Replacements in a nanobody directed at lambda head decoration protein D

The target is bacteriophage lambda head decoration protein D.

Target sequence: MSDYQVLTTTTTVTDDRTWLASLDGVHEAQTITVDTSKLTAGTHYTAGTQNQPRHIIKSGIPLGKITASGLYVPYNAAASDGSQILAGFLVAETAFTPGSAKTAGALLWRGEVQAAKLPVTFAPPAAANTTAFIHYR

Starting nanobody, numbered sequentially along the chain: EVQLVESGGGLVQAGGSLRLSCAASGFTFRDEAMGWYRQAPGKQRVVVASISSDGSTNYANSVKGRFTISRDNAKNTVYLQMNSLKPEDTAVYYCARAGTYYDDGKGSWGQGTQVTVSS

Predicted structure:
Amino acid sequence: MSDYQVLTTTTTVTDDRTWLASLDGVHEAQTITVDTSKLTAGTHYTAGTQNQPRHIIKSGIPLGKITASGLYVPYNAAASDGSQILAGFLVAETAFTPGSAKTAGALLWRGEVQAAKLPVTFAPPAAANTTAFIHYR
Amino acid sequence: EVQLVESGGGLVQAGGSLRLSCAASGFTFRDEAMGWYRQAPGKQRVVVASISSDGSTNYANSVKGRFTISRDNAKNTVYLQMNSLKPEDTAVYYCARAGTYYDDGKGSWGQGTQVTVSS
């Protein structure tokens, strides 16, 4: 079940979602489980501190689904484990406890995305390499 | 050449049911996620249901619990069972592959099938 409280962005956490071109699909996001062991500090999440000990995954991280486990990891076009197929984007900043193997998240499976504003370098995939219904702007 | 042929639309009273079909050709159907879009007059096409190659489904909130998407890979066909229809469901319905769509106005769209729900 997704944690909608992350979607409201508190005054202490900035959720910069300029990569969303509209709110279409945001409230229909699919609940998923992210394999946090496959995330890289700085690239995918901001590491926690003593005052804010949880790691914060950036909104807009492109995700693919590992066929064997059903867990979601960063999209990687060069992979062969299922993560080479774009499943969607992480809708909102998502906190997880350091050392946890996984966390719940919300997947944007349809919507409108500004690829140039995503938090990582991303090229929209060909139709055969995605299950998402994304319009890029 | 990709071809998508929608059928099964019609005029139905509110509360009624329809089953839409989409015959697909020109690509490896079983490998592709498929979806149903709808477009009301003067509005954008929006996806209301999707089904992945492994059978996993997603629905727009407006149709969840009322519509069921399914596929038959042997027939290269995707279906949409629409129950408890409402006047707000009135639209032309299109099937489509998952993928990247740009704002250039043309994708691999079929002619669609008109669904009209009278109150």

All structures and binding outcomes described here are computed, not measured.

Round 1 makes p.Tyr102Leu in the binder's CDR3, where the tyrosine only grazes target Tyr136. The variant is predicted to bind far more weakly than the starting design, which remains the running best. It cannot be placed on the target with confidence, and the marginal contact of the tyrosine does not explain so large a loss.

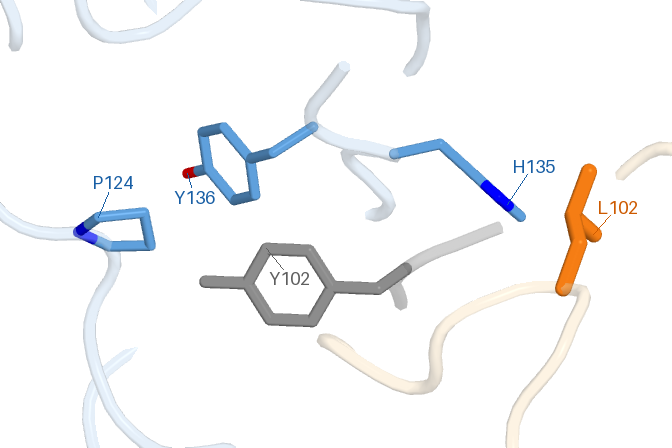
Binder p.Tyr102Leu is overlaid on the earlier pose, with the old side chain gray, the new one orange, and target Pro124, His135 and Tyr136 blue. In every panel, a dashed line is a polar contact in that particular model; the description keeps to bonds found in a majority of the models.

Round 2 combines p.Ser52Gln + p.Tyr101Lys + p.Tyr102Leu. Ser52 in CDR2 brushes target Thr131, while in CDR3 Tyr101 rests against target His135 and Tyr102 grazes target Tyr136. For binding, the combination is predicted to be beneficial, and it becomes the running best. Gln52 now lies against target Thr131, Lys101 has no stable partner, and Leu102 takes over the packing against target His135. Binder framework residue Tyr37 also gains packing and a hydrogen bond with that histidine. The longer reach of glutamine and the rearrangement around the histidine may both help, but no single replacement can be credited. A leucine that fares poorly alone is accommodated in this company.

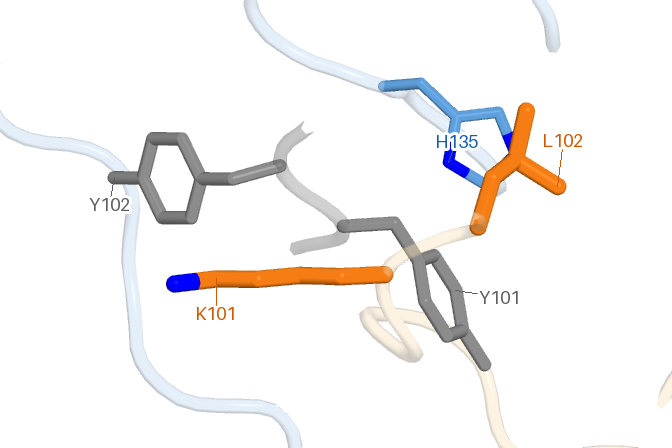
Binder p.Tyr102Leu and p.Tyr101Lys are shown beside target His135, with the two designs superposed.

Round 3 introduces p.Ala98Tyr in CDR3, where the alanine sits against target Thr131 and Phe133. The variant is predicted to be strongly affinity-lowering and is set aside. No reliable binding pose emerges. The alanine methyl group probably occupies a tight space, where a target loop meets a strand, that cannot take an aromatic ring.

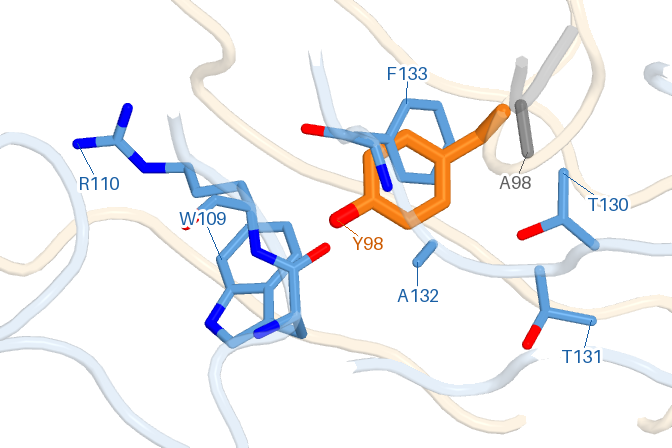
Binder p.Ala98Tyr is overlaid on the earlier pose near target Thr130, Thr131, Ala132 and Phe133.

Round 4 makes p.Thr57Ala at a CDR2 position with no persistent target contact. Predicted affinity increases relative to the running best, and the replacement is carried forward. Ala57 does not engage the target either, and binder Tyr37 loses its hydrogen bond to target His135, so the contacts do not account for the gain.

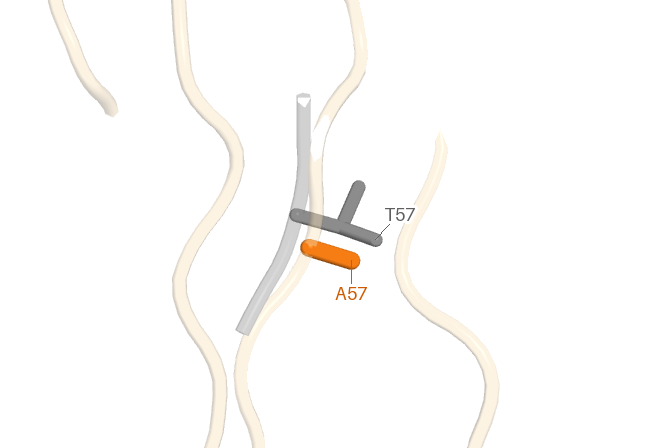
Binder p.Thr57Ala is shown with no target residue near enough to draw.

Round 5 combines p.Ala33Pro + p.Asp54Glu + p.Leu102Phe. Ala33 in CDR1 lies against target Thr131 and Phe133, Asp54 in CDR2 just reaches target Lys65, and Leu102 rests on target His135. The variant is expected to bind much more weakly than the running best and is dropped. Pro33 and Phe102 keep their predecessors' partners, but Glu54 has no lasting contact and binder Asn58 loses its hydrogen bond to target Gln30. A small shift in how the binder sits may be responsible, though it cannot be traced to one replacement.

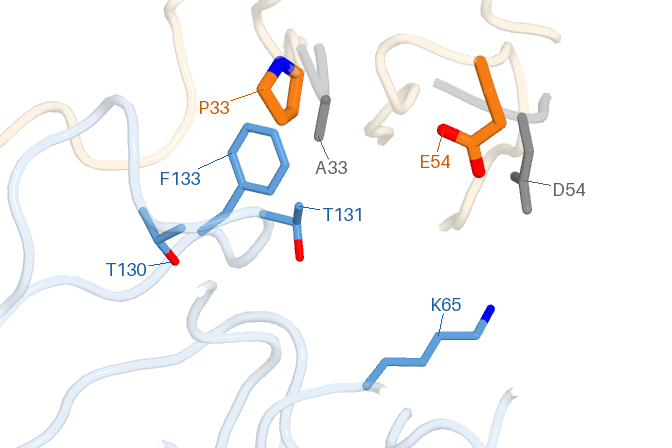
Binder p.Ala33Pro and p.Asp54Glu appear with target Lys65, Thr130, Thr131 and Phe133.

Round 6 makes p.Lys101Ser in CDR3, where the lysine has no stable partner on the target. The modelled effect on binding is beneficial, and this variant becomes the running best. Ser101 likewise makes no sustained contact. A short, uncharged side chain might suit the loop's conformation, but the contacts offer no explanation.

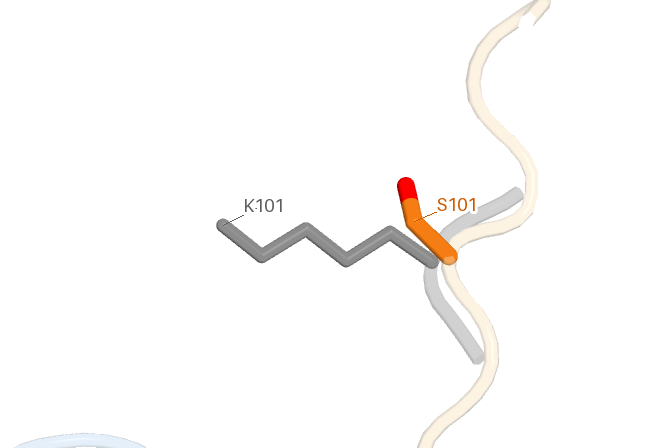
Binder p.Lys101Ser is shown with no target residue within drawing range.

Round 7 introduces p.Asn58Thr in CDR2. The asparagine hydrogen-bonds to target Gln30 and packs against both that residue and target Trp109. The prediction classes the variant as strongly affinity-lowering, and it is not kept. Thr58 retains only the tryptophan contact. In addition, binder Ala33 leaves target Phe133, and binder Gln52 loses a hydrogen bond that it makes to the backbone of target Thr131 in the running best. Threonine is polar, but its shorter, branched side chain probably cannot reach as far as the asparagine amide.

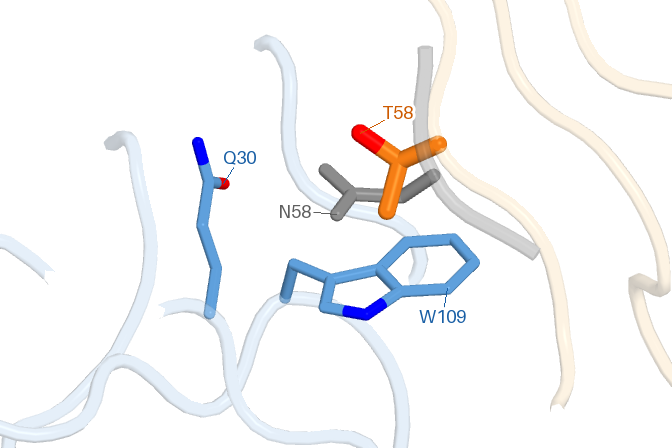
Binder p.Asn58Thr appears with target Gln30 and Trp109.

Round 8 makes p.Tyr59Ile in CDR2, where the tyrosine lightly touches target Glu28 and Trp109. Computed affinity decreases, and the running best stands. Ile59 keeps only a faint contact with the tryptophan. Since little direct contact is lost, the aromatic ring may serve mainly to support this stretch of the binder.

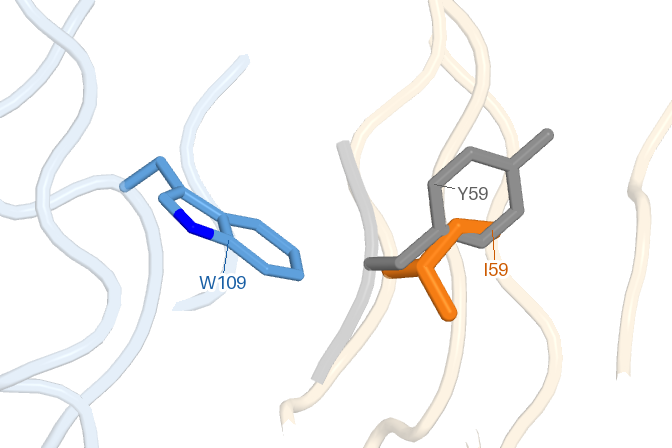
Binder p.Tyr59Ile is shown beside target Trp109.

Round 9 introduces p.Glu32Asp in CDR1, where the glutamate skims target loop residues Ala127 and Ala128. The variant and the running best are predicted to bind about equally, and Glu32 is retained. The shorter aspartate keeps the charge but has no regular target contact, suggesting that this peripheral touch contributes little.

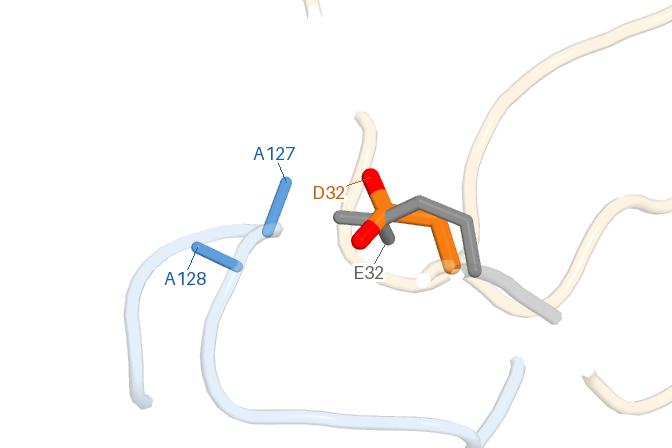
Binder p.Glu32Asp appears with target Ala127 and Ala128.

Round 10 combines p.Asp54Thr + p.Arg97Lys + p.Gly99Asn. In the running best, Asp54 forms a salt bridge with target Lys65. In CDR3, Arg97 brushes target Ala127 and Phe133, and Gly99 shares a backbone-to-backbone hydrogen bond with target Ala132. For binding, the set is predicted to be highly detrimental, and it is discarded. The variant has no dependable pose. Removing the charge pair and adding a side chain where the backbones meet are both plausible causes, but their effects are not separated.

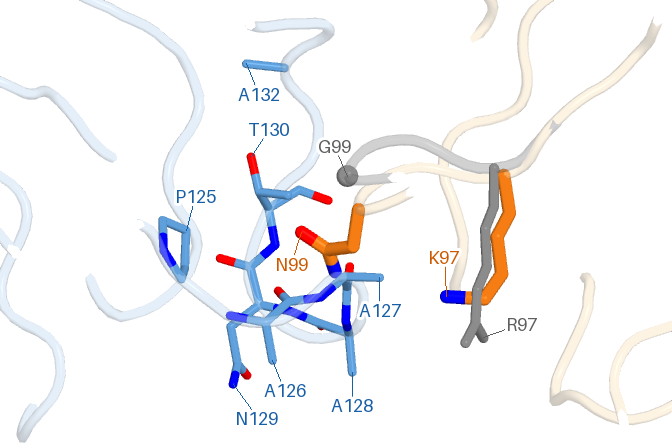
Binder p.Gly99Asn and p.Arg97Lys are overlaid on the earlier pose near target Pro125 to Thr130 and Ala132.

Round 11 combines p.Gln52Ser + p.Gly99Ala + p.Leu102Thr. Gln52 packs against target Thr131 and hydrogen-bonds to its backbone, Gly99 bonds to the backbone of target Ala132, and Leu102 rests on target His135. The variant is modelled as strongly affinity-lowering and is not adopted. Its placement on the target is uncertain. Three contact points change together, so the loss may be cumulative.

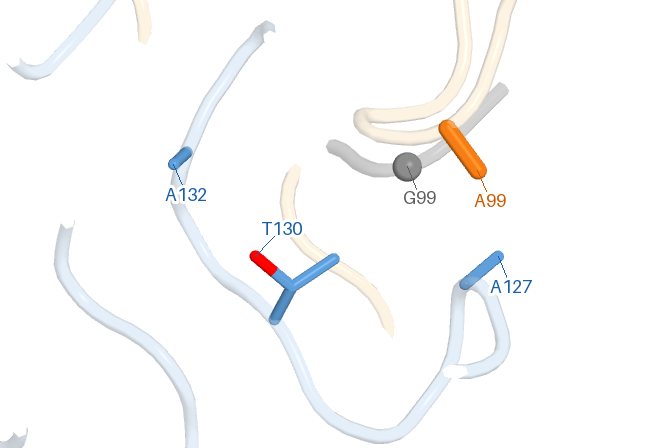
Binder p.Gly99Ala is shown with target Ala127, Thr130 and Ala132.

Round 12 makes p.Ala98Gln, replacing the methyl group that lies against target Thr131 and Phe133. Predicted affinity falls sharply, leaving the running best unchanged. No trustworthy pose is obtained. A flexible polar side chain thus fares like the aromatic one in round 3, which points to size as the likely constraint.

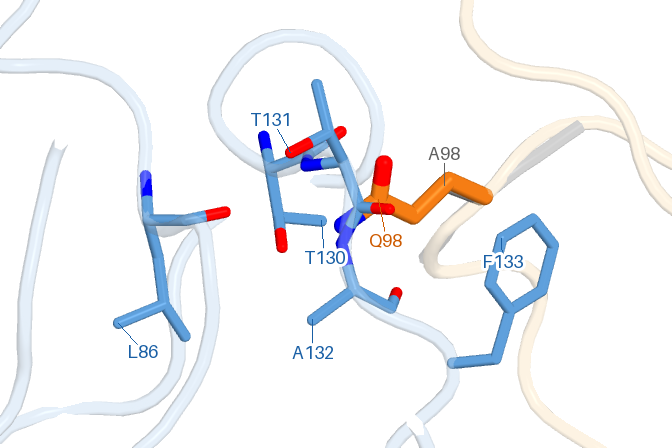
Binder p.Ala98Gln is overlaid on the earlier pose near target Leu86 and Thr130 to Phe133.

Round 13 introduces p.Met34Phe in CDR1, where the methionine makes glancing contact with target Phe133. The variant is expected to bind more weakly than the running best and is set aside. Phe34 touches that residue just as lightly, while neighbouring binder Ala33 loses its packing against it. This side chain usually points into the nanobody core, so a rigid ring may displace the loop from beneath.

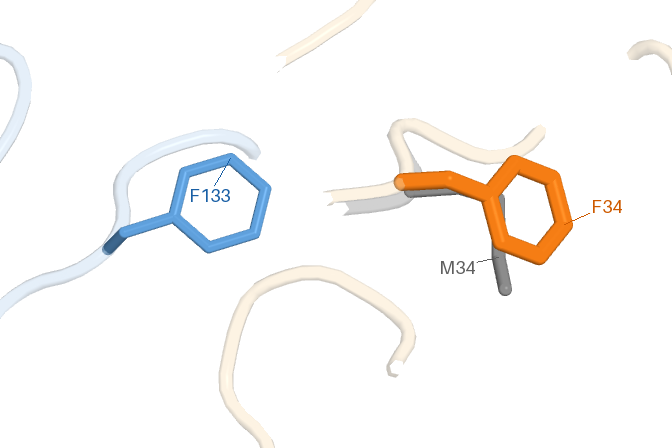
Binder p.Met34Phe appears beside target Phe133.

Round 14 combines p.Ala96Met + p.Ala98Phe + p.Gly99Tyr in CDR3. Ala96 grazes target Phe133, Ala98 sits against target Thr131 and Phe133, and Gly99 bonds to the backbone of target Ala132. The computed effect on binding is highly detrimental, and none of the three is kept. The complex cannot be modelled with confidence. Crowding is the likely reason, consistent with the other enlargements at position 98, although each replacement's share is unknown.

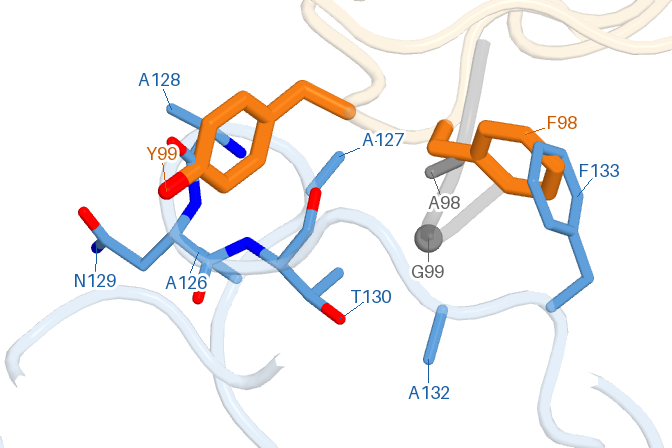
Binder p.Ala98Phe and p.Gly99Tyr are overlaid on the earlier pose near target Ala126 to Thr130, Ala132 and Phe133.

Round 15 makes p.Gln52Ser alone, restoring the starting residue where glutamine packs against target Thr131 and bonds to its backbone. The variant is predicted to be strongly affinity-lowering, so Gln52 stays. Ser52 holds no stable contact, and binder Ala33 loses its packing against target Phe133. Serine appears too short to span the gap, and this single change supports a substantial role for the glutamine introduced in round 2.

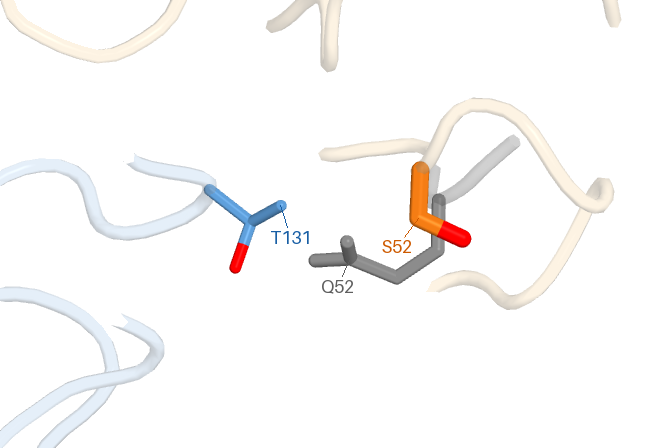
Binder p.Gln52Ser is shown beside target Thr131.

Round 16 introduces p.Asn58Val at the asparagine that hydrogen-bonds to target Gln30 and lies against target Trp109. Modelled affinity decreases greatly, and the running best is retained. Val58 contacts only the tryptophan, and binder Gln52 again loses its bond to the backbone of target Thr131. The similar results for valine and threonine suggest that packing alone is insufficient here, and that the amide helps to seat CDR2 as a whole.

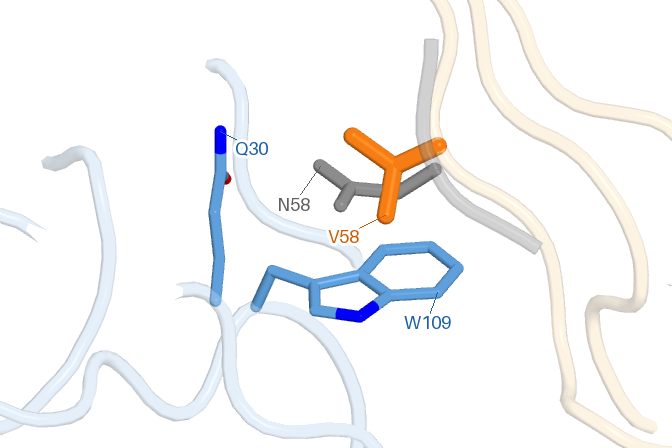
Binder p.Asn58Val appears with target Gln30 and Trp109.

Round 17 makes p.Leu102Thr, where the leucine rests on target His135. The variant is predicted to bind more weakly than the running best and is dropped. Thr102 only just reaches the histidine, probably because its smaller, more polar side chain offers less surface to the ring.

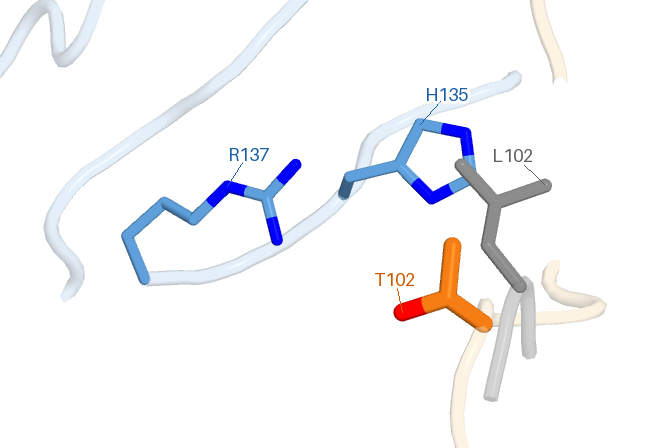
Binder p.Leu102Thr is shown with target His135 and Arg137.

Round 18 combines p.Glu32Ser + p.Gln52Ser + p.Asn58Thr. Glu32 skims target Ala127 and Ala128, Gln52 engages target Thr131, and Asn58 contacts target Gln30 and Trp109. For binding, the combination is expected to be highly detrimental, and it is not carried forward. No convincing pose is found. The result agrees with the separate losses at positions 52 and 58, while the effect of Ser32 is unresolved.

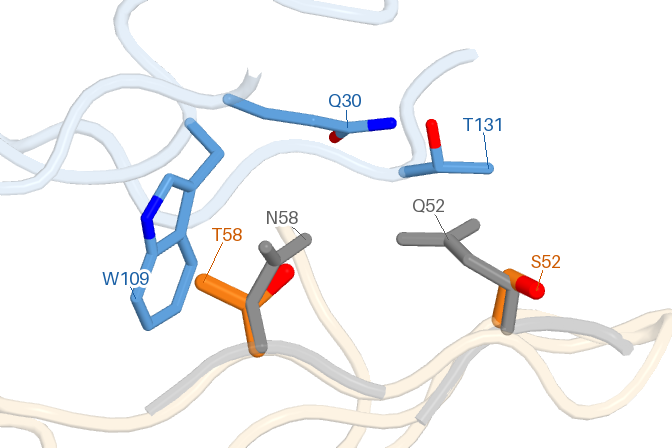
Binder p.Asn58Thr and p.Gln52Ser are overlaid on the earlier pose near target Gln30, Trp109 and Thr131.

The overall best design is that of round 6, which differs from the start by p.Ser52Gln + p.Thr57Ala + p.Tyr101Ser + p.Tyr102Leu. It is predicted to bind far better than the starting nanobody, and its interface is modelled with confidence.

Final sequence: EVQLVESGGGLVQAGGSLRLSCAASGFTFRDEAMGWYRQAPGKQRVVVASIQSDGSANYANSVKGRFTISRDNAKNTVYLQMNSLKPEDTAVYYCARAGTSLDDGKGSWGQGTQVTVSS

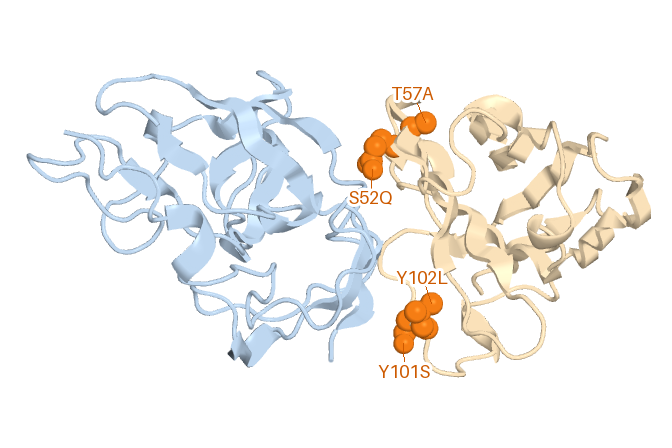
The final complex is shown with the target pale blue, the binder pale orange and the side chains that differ from the start as orange spheres.

The predictions favor a binder that fits closely around target Thr131 to His135. Small binder residues lie at the centre, with Ala33 and Ala98 against target Thr131 and Phe133, and Gly99 bonded to the backbone of target Ala132. In CDR2 they favor amide side chains of sufficient reach: Gln52 for the backbone of target Thr131, and Asn58 for target Gln30 and Trp109. Leucine at binder position 102 suits target His135 better than threonine, although it is not tolerated as a lone change to the starting design. Binder Tyr37, Val47 and Ser50 also surround target Phe133, binder Asn61 meets target Glu28, and binder Asp54 pairs with target Lys65, but none of these is tested alone. Alanine at 57 and serine at 101 are favored for reasons the contacts do not reveal.

The predictions argue against enlarging binder Ala98, shortening Gln52 to serine, or exchanging Asn58 for a short branched residue, and less strongly against phenylalanine at 34 or isoleucine at 59. They also favor keeping Gly99, with the reservation that it is only ever replaced alongside other residues.